# Fitting a minibinder to a reactive intermediate/imine deaminase

A proline stands in a loop near the start of the target, a reactive intermediate/imine deaminase from Hyphomicrobiales. Its ring offers a small nonpolar surface beside a helix and further loops that carry several acidic side chains. A 71-residue minibinder lays two helices across this site. Every structure and outcome here comes from a computer model's assessment of the interface, and none is measured.

Target sequence: MSRVVNPVPGLGPIFEGWVSPGVRAGGFVFTAGVIGADPVTGRVVEGVEAQIRRIFEELDLILTAHGSGLEHVVRLTMYFTDRPTQWPVLDRIRRELFPVDPPATTGVGVTAIEQGAAVEIEAIALVPGASAGDAPTPTRITR

Starting binder: MVKELLKAEYNELAENLQFIMFSRVAVEEANISEEEKKKLREEIEKIAEEYRKAMFELSEAIAEEEKKEAQ

Structure prediction before any mutation:
């Protein structure tokens, strides 16, 4: 079973040599947990909305480098340091980005995120046009 | 260098894709009918897919250049 890890230009230094930003395997792309980081400095940007918008830009760069894109996301996992105030901002942006068939989503509060970030998000996306041949075909599927 | 040219091209396409993503937000906020929004969403998605295919091919080419440098 092959795994693909491609370079992702435009992310900046936040992932330098530490973790793969994304891994493509079995017809899916799995992203790292992503905070909204400035592409030049690698430091978290100021403001909850700016962080969330940058997170989705970074996710889209990662997914696109692996043959996917935001419209193919099937799962989002979201971590908040202050969920009651932060979730409404994220939910608005999420609805703008996923107006049809929104992904399965978890959103939970946590004590802290690296660099003091407000929000961190990870995603799982389908690779469009990939056959199920990258994963074992079920012996029988009835329905 | 071939790798650096490929990265520059990827980043140019990424900038264009970000404008396309901004257009999606503007469509949702526009004071127009849902039918008009649906048509614009479909057109924007078609354009975005063209950019994504090109960017994926560039990322694959960059990976190949990195393998050559490691040899």
């Amino acid at each position: 079973m092959s795994r693909v890890v491609n370079p992702v230009p435009g992310l900046g230094p936040i992932f330098e040599g530490w973790v793969s930003p994304g891994v493509r395997a079995g017809g899916f792309v799995f992203t790292a947990g992503v905070i909204g980081a400035d592409p030049v400095t690698g430091r978290v940007v100021e403001g909850v909305e700016a962080q969330i918008r940058r997170i989705f830009e970074e996710l889209d760069l990662i997914l696109t480098a692996h043959g996917s894109g935001l419209e193919h996301v099937v799962r989002l996992t979201m971590y908040f340091t202050d969920r009651p105030t932060q979730w409404p901002v994220l939910d608005r942006i999420r609805r703008e980005l996923f107006p049809v068939d929104p992904p399965a989503t978890t959103g939970v509060g946590v004590t802290a995120i690296e660099q003091g970030a407000a929000v961190e998000i990870e995603a799982i996306a389908l690779v469009p046009g990939a056959s199920a041949g990258d994963a074992p075909t079920p012996t029988r599927i009835t329905r | 260098m071939v790798k650096e040219l490929l990265k520059a091209e990827y980043n140019e396409l990424a900038e264009n894709l970000q404008f396309i993503m901004f257009s999606r937000v503007a469509v949702e906020e526009a004071n127009i009918s849902e039918e008009e929004k649906k048509k614009l969403r479909e057109e924007i998605e078609k354009i975005a897919e063209e950019y994504r295919k090109a960017m994926f091919e560039l990322s694959e080419a960059i990976a190949e250049e990195e393998k050559k440098e490691a040899q």

At each step, a script makes one or more mutations in the baseline, the best design so far, and the result is compared with that baseline.

## Along the binder's first helix

What happens with Q18L, given that the binder's Gln18 only grazes the target's Glu57? Predicted binding is stronger, and Q18L enters the baseline. Leucine packs against Glu57, probably using the nonpolar stem beneath its acidic tip. Elsewhere, the binder's Tyr10 gains packing on the target's Leu61, and its Phe22 on the target's Ile93 and Glu96, although its Ser59 loses a hydrogen bond to the target's Pro7 backbone.

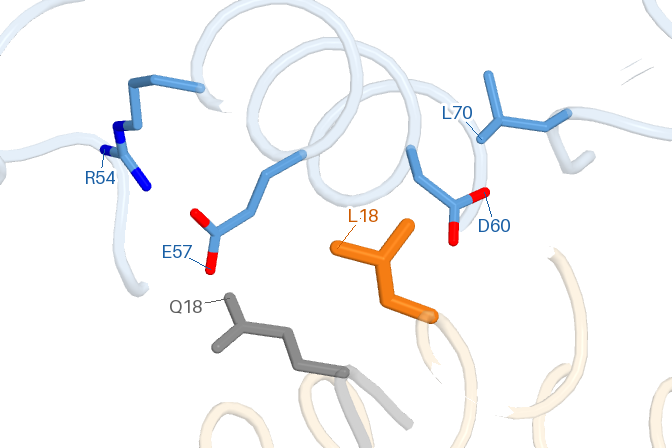
Q18L near the target's Arg54, Glu57, Asp60 and Leu70, with the old side chain in gray, the new one in orange and target residues in blue. Here and below, any dashes link polar atoms that lie close in one sampled model; the text follows the consensus of the predictions, so the two can differ.

How does M21R+F22L+A48G fare? The binder's Met21 rests on the target's Glu71, its Phe22 on the target's Ile93, Glu96 and Leu97, and its Ala48, on the second helix, just brushes Glu71. The variant is expected to be a much weaker binder and is dropped. The model cannot place it reliably. Lost nonpolar packing or a helix loosened by glycine could be responsible, but the mutations cannot be judged separately.

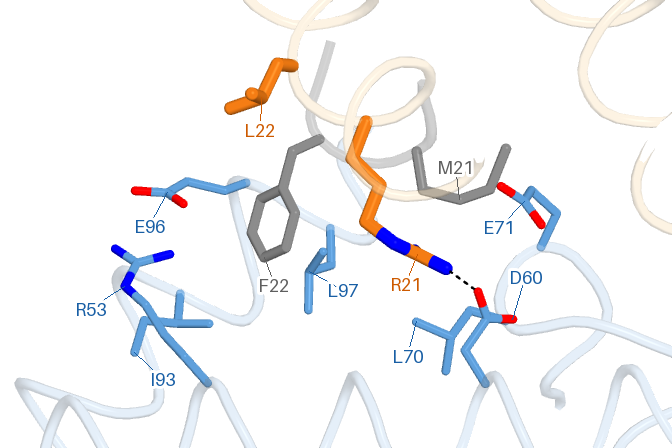
M21R and F22L with the target's Glu71, Ile93, Glu96 and Leu97.

What does E28S do, where the binder's Glu28 lies against the target's Pro99 and Val100? Predicted binding is far weaker, so the glutamate stays. No dependable pose emerges. Serine is probably too short to cover this nonpolar pair as the glutamate's carbon chain does.

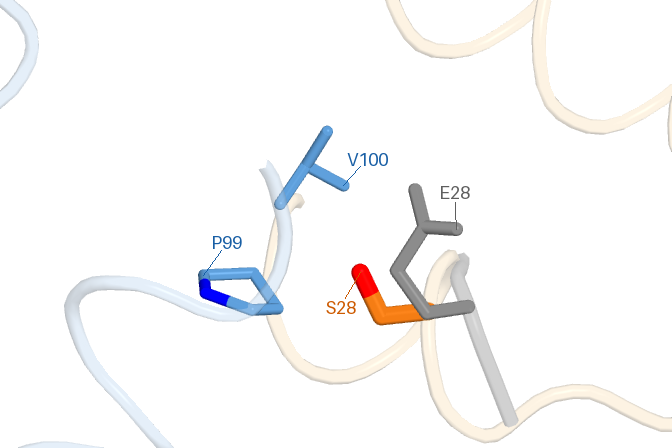
E28S beside the target's Pro99 and Val100.

## Across the proline loops

What follows from Y10F+R24D+F56L+K67Q? The binder's Tyr10 packs on the target's Pro9, Leu61 and Ala65 and hydrogen-bonds to the backbone of the latter two. Its Arg24 bonds to the target's Leu97 backbone and touches Pro99, its Phe56 covers the target's Ala65, His66 and Gly67, and its Lys67 has no lasting contact. This design is expected to be a far weaker binder and is set aside. Its position on the target is uncertain, and no single mutation can be blamed.

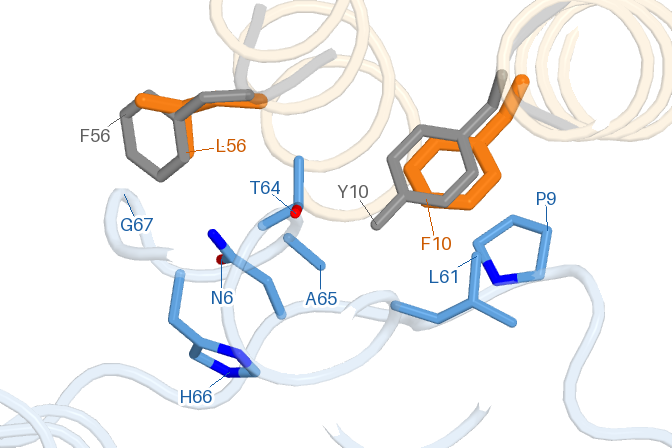
F56L and Y10F with the target's Pro9, Leu61, Ala65, His66 and Gly67.

What is the effect of A63G, which removes the binder methyl group resting on the target's Pro7? The alanine is kept, because predicted binding is weaker. Glycine hardly reaches Pro7, though the binder's Ser59 regains its hydrogen bond there. Reduced packing and glycine's poor helix-forming tendency may both contribute.

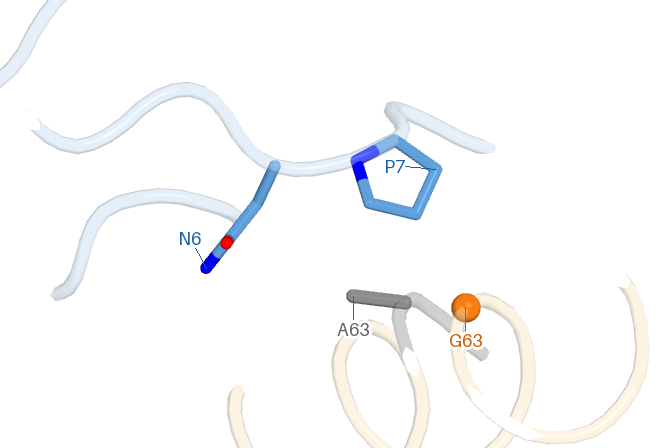
A63G next to the target's Asn6 and Pro7.

How does the interface respond to K7M+L17F+R24N+E28K? The binder's Lys7 packs on the target's Pro9, and its Leu17 skims the target's Asp60 and Thr64. Its Arg24 bonds to the target's Leu97 backbone and touches Pro99, while its Glu28 covers Pro99 and Val100. Predicted binding is much weaker, and the baseline stands. The binder shifts: its Phe17 packs on Asp60, but Met7 and Asn24 find no stable partner, and Lys28 only grazes the target's Arg95 and Glu96. Losing contact at both proline loops plausibly outweighs the new packing.

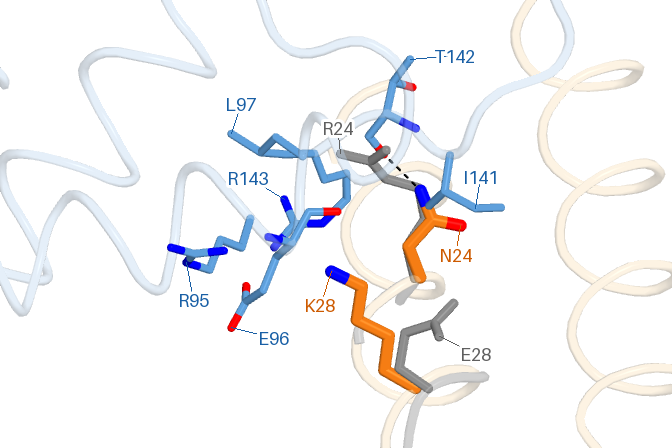
R24N and E28K with the target's Arg95, Glu96 and Leu97.

What about R41V, at a second-helix position that makes only glancing contact with the target's Val100? The result is expected to be a much weaker binder, so Arg41 remains. The model offers no trustworthy arrangement, and so faint a contact does not explain the loss. Valine's branching close to the backbone may suit the helix poorly.

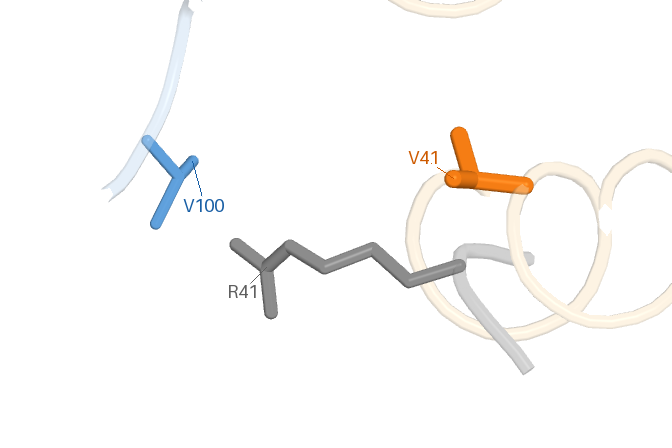
R41V near the target's Val100.

## The central helix and its neighboring loops

Where does Y10F+E15K+E29K+E45Y lead? The binder's Tyr10 packs on the target's Pro9, Leu61 and Ala65, with backbone hydrogen bonds to the latter two, while the three glutamates have no steady partners. Predicted binding is stronger, and all four mutations are carried forward. The binder's Phe10 keeps Pro9 and Ala65 without those bonds, its Tyr45 packs on the target's Glu71, and neither lysine makes lasting contact. Its Ser59 bonds to the target's Pro7 again, its Phe22 loses its packing, and its Glu49 comes close to Glu71. The new aromatic contact may help, as may shedding negative charge opposite an acidic site, but neither is isolated.

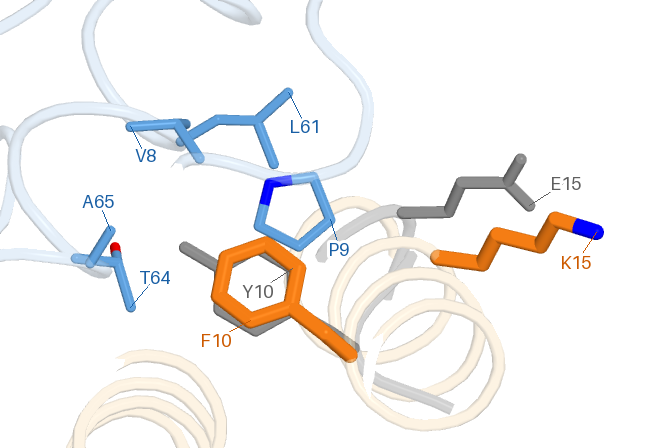
Y10F and E15K with the target's Val8, Pro9, Leu61, Thr64 and Ala65.

What does S59E change, where the binder's Ser59 bonds to the target's Pro7 backbone and packs on Ala65? It is expected to give a far weaker binder and is discarded. The glutamate lies on the target's Pro9 instead, and the pose moves. The binder's Phe22 recovers its packing, but its Lys7, Phe10 and Arg52 lose the target's Pro9, Ala65 and Gly69, respectively. The space between loop and helix seems too tight for a long, charged side chain.

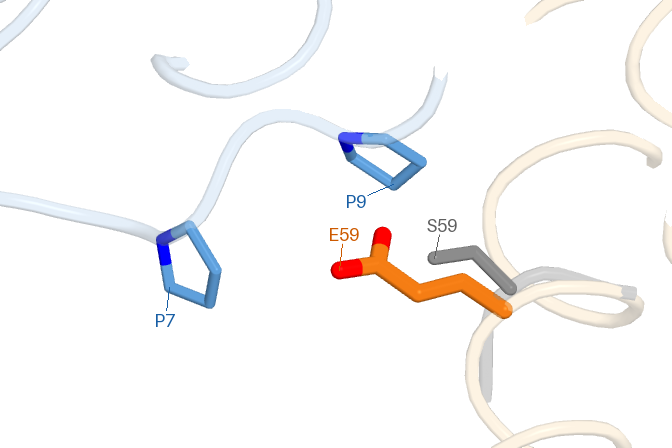
S59E with the target's Pro7 and Pro9.

How does E49A play out, with the binder's Glu49 sitting close to the target's Glu71? With alanine, predicted binding is stronger, and this becomes the baseline. Ala49 makes no steady contact, while the binder's Arg24 gains a hydrogen bond to the target's Glu96 backbone. The likely benefit is relief of repulsion between two negative charges, which shows how a mutation can help without adding a contact of its own.

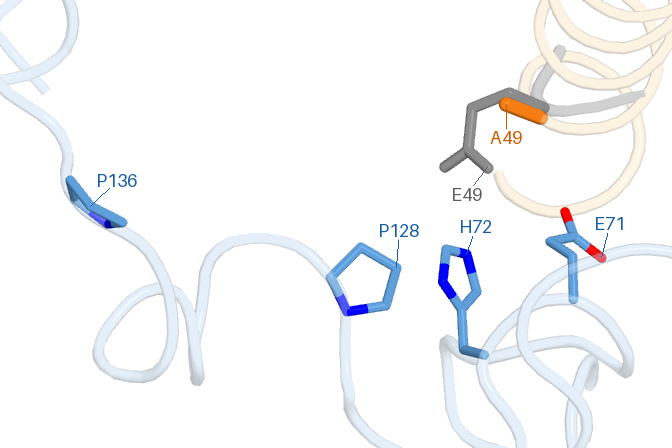
E49A near the target's Glu71 and His72.

What does A63G do on this baseline, where the binder's Ala63 still rests on the target's Pro7? Predicted binding is essentially unchanged, and alanine is retained. Glycine again scarcely meets Pro7, and the binder's Phe56 loses the target's Ala65. The contacts do not explain the difference from the earlier attempt; the methyl group's value apparently depends on the rest of the design.

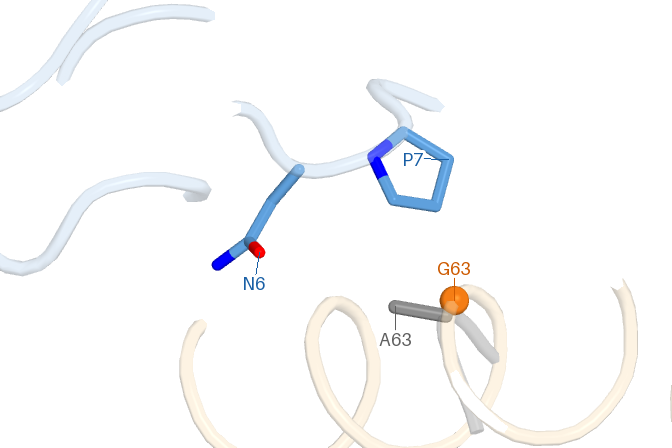
A63G beside the target's Asn6 and Pro7.

What comes of L18V+S59Q+E60K+A63K? The binder's Leu18 packs on the target's Glu57. Its Ser59 bonds to the target's Pro7 backbone and touches Ala65, its Glu60 hydrogen-bonds to the target's Asn6, and its Ala63 rests on Pro7. Predicted binding is much weaker, and none of the mutations is kept. No convincing pose is found. Longer side chains at 59 and 63 could crowd the loop, though the other changes may also contribute.

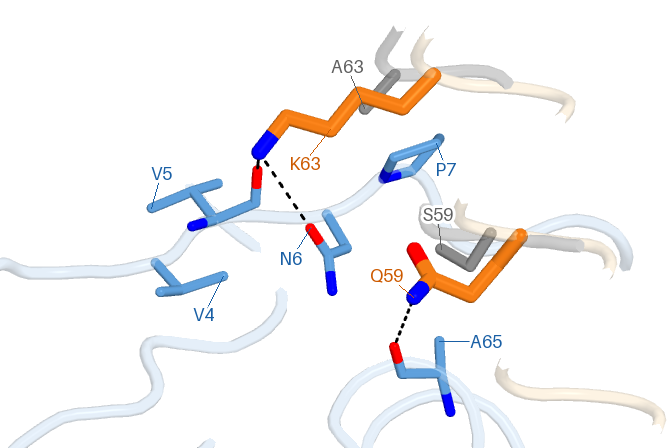
S59Q and A63K with the target's Asn6, Pro7 and Ala65.

And S59V, which puts a compact nonpolar group in place of the serine touching the target's Pro7 and Ala65? This variant is expected to be a weaker binder, so serine stays. Valine packs on the target's Asn6, Pro7 and Ala65, but its side chain cannot hydrogen-bond. The pose shifts, and the binder's Phe10 trades Ala65 for the target's Leu61. As with glutamate, extra bulk and the missing hydroxyl are the likely costs.

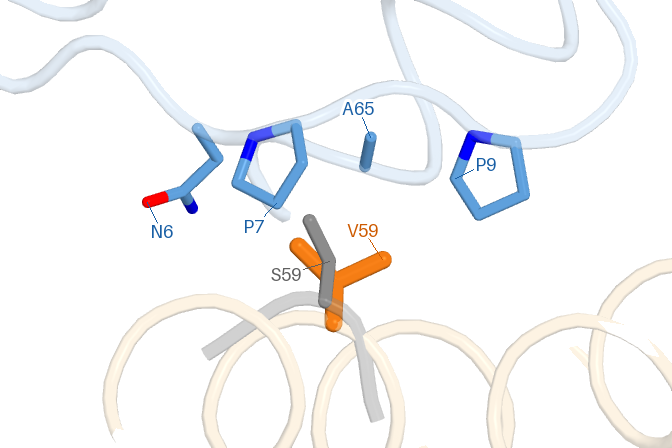
S59V among the target's Asn6, Pro7, Pro9 and Ala65.

How does R52Y+E60M+I62A turn out? The binder's Arg52 forms salt bridges with the target's Asp60 and Glu71, hydrogen-bonds to Thr64, and packs on Thr64 and Gly69. Its Glu60 bonds to the target's Asn6, and its Ile62 covers the target's Pro7 and Pro9. Far weaker binding is predicted, and the baseline holds. The model cannot settle on a placement. Tyrosine cannot reproduce the salt bridges, making it a natural suspect, but the other mutations also remove contacting groups.

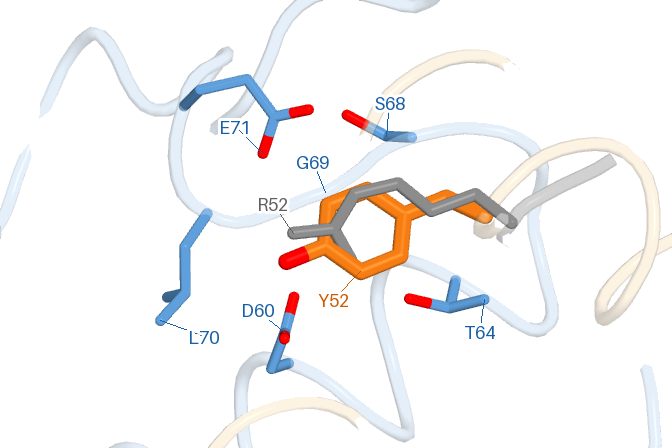
R52Y with the target's Asp60, Thr64, Gly69 and Glu71.

## From the proline loops to Glu57 and Leu61

What happens with F10W+K29L+R41E+I62Y? The binder's Phe10 packs on the target's Pro9 and Ala65, and its Ile62 on the target's Pro7 and Pro9. Its Lys29 brushes the target's Glu96, and its Arg41 the target's Pro99 and Val100. Predicted binding is weaker, and the set is dropped. The binder's Trp10 spreads over the target's Val8, Pro9, Gly10 and Leu61, while its Tyr62 keeps only Pro7. Its Leu29 has no stable partner, its Glu41 grazes Pro99, and its Ser59 loses the bond to Pro7. Bulkier rings may displace the loop despite the extra packing.

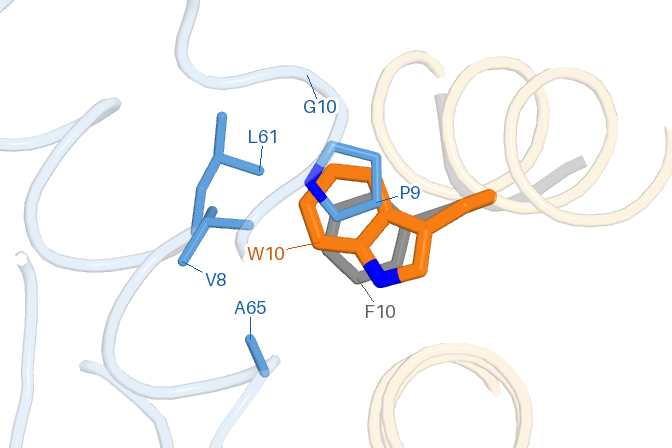
F10W with the target's Val8, Pro9, Gly10, Leu61 and Ala65.

What results from N11W+L17D+M21R+S59Y? The binder's Asn11 bonds to the target's Gly10 backbone, and its Ser59 bonds to the target's Pro7 backbone and touches Ala65. Its Leu17 skims the target's Asp60 and Thr64, and its Met21 skims Asp60 and Glu71. This is expected to be a much weaker binder and is not pursued. Its pose is unresolved. Large rings replace small hydrogen-bonding residues and an acid arrives near Asp60, and either could be costly.

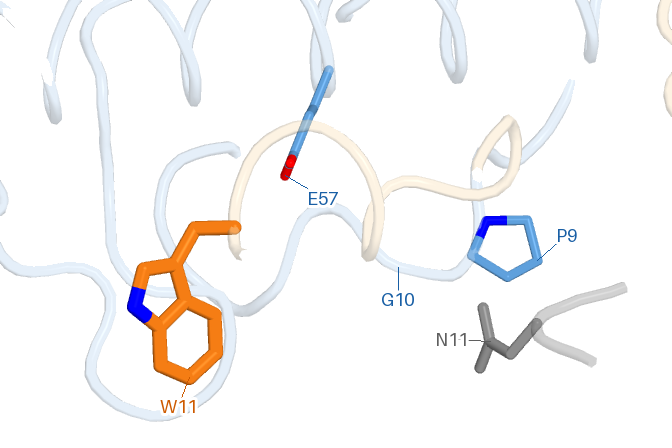
N11W with the target's Pro9, Gly10 and Glu57.

What does N16E do at a binder position with no lasting target contact? Predicted binding stays about the same, and the mutation is not adopted. Glutamate finds no partner either, presumably because the position faces solvent.

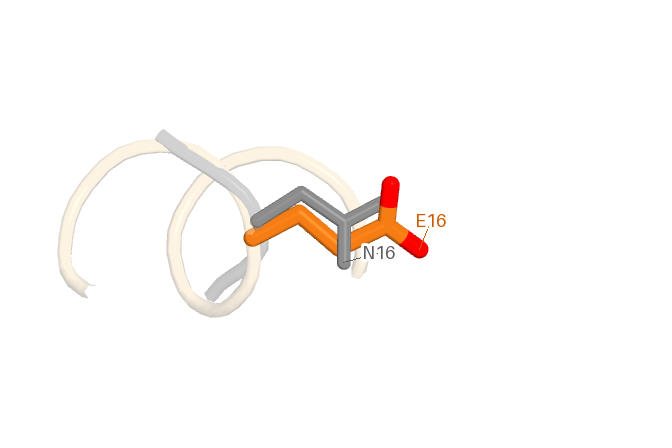
N16E, with no target residue close enough to be drawn.

What about N16E+L18F+R24A? The binder's Asn16 is free of steady contacts, its Leu18 packs on the target's Glu57, and its Arg24 bonds to the backbone of the target's Glu96 and Leu97 and packs on Leu97. The design is expected to be a stronger binder, and all three mutations are kept. The binder's Phe18 spans the target's Glu57 and Leu61, its Glu16 and Ala24 make no steady contact, and its Arg41 now packs on the target's Pro99. Since N16E alone changes little, the wider packing at 18 is a plausible cause, though it cannot be separated from R24A.

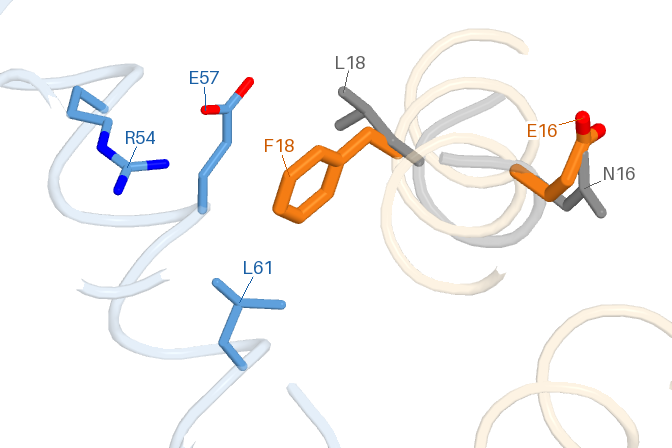
L18F and N16E with the target's Arg54, Glu57 and Leu61.

## The whole interface

The best design carries Y10F+E15K+N16E+Q18F+R24A+E29K+E45Y+E49A. Its predicted binding is far stronger than that of the starting binder, and the model is confident of its interface.

Final binder: MVKELLKAEFNELAKELFFIMFSAVAVEKANISEEEKKKLREEIYKIAAEYRKAMFELSEAIAEEEKKEAQ

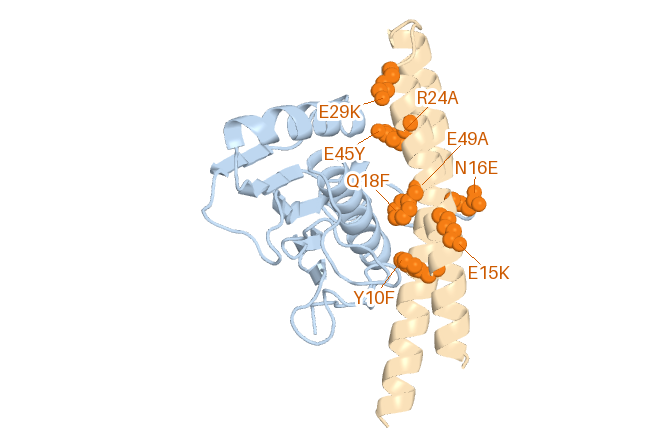
The final complex, with the target in pale blue, the binder in pale orange and side chains that differ from the start as orange spheres.

Along the target's central helix, the predictions favor a sizable nonpolar residue at binder position 18, over the target's Glu57 and Leu61. They favor keeping the binder's Arg52 between the target's Asp60 and Glu71, with its Met55 and Phe56 covering the target from Thr64 to Gly67, although these residues are never changed alone. Near Glu71, alanine at binder position 49 does better than an acid, and tyrosine at 45 adds packing.

At the target's Pro7 and Pro9, the predictions favor a close fit: a small hydroxyl at binder position 59, phenylalanine at 10, isoleucine at 62 and alanine at 63, with the binder's Asn11 and Glu60 supplying hydrogen bonds. At the target's Pro99, they favor retaining the long side chains of the binder's Glu28 and Arg41, whereas its Arg24 can be spared. The changes to avoid are enlarging the binder's Ser59, shortening those long side chains, and placing negative charge against the target's Glu71.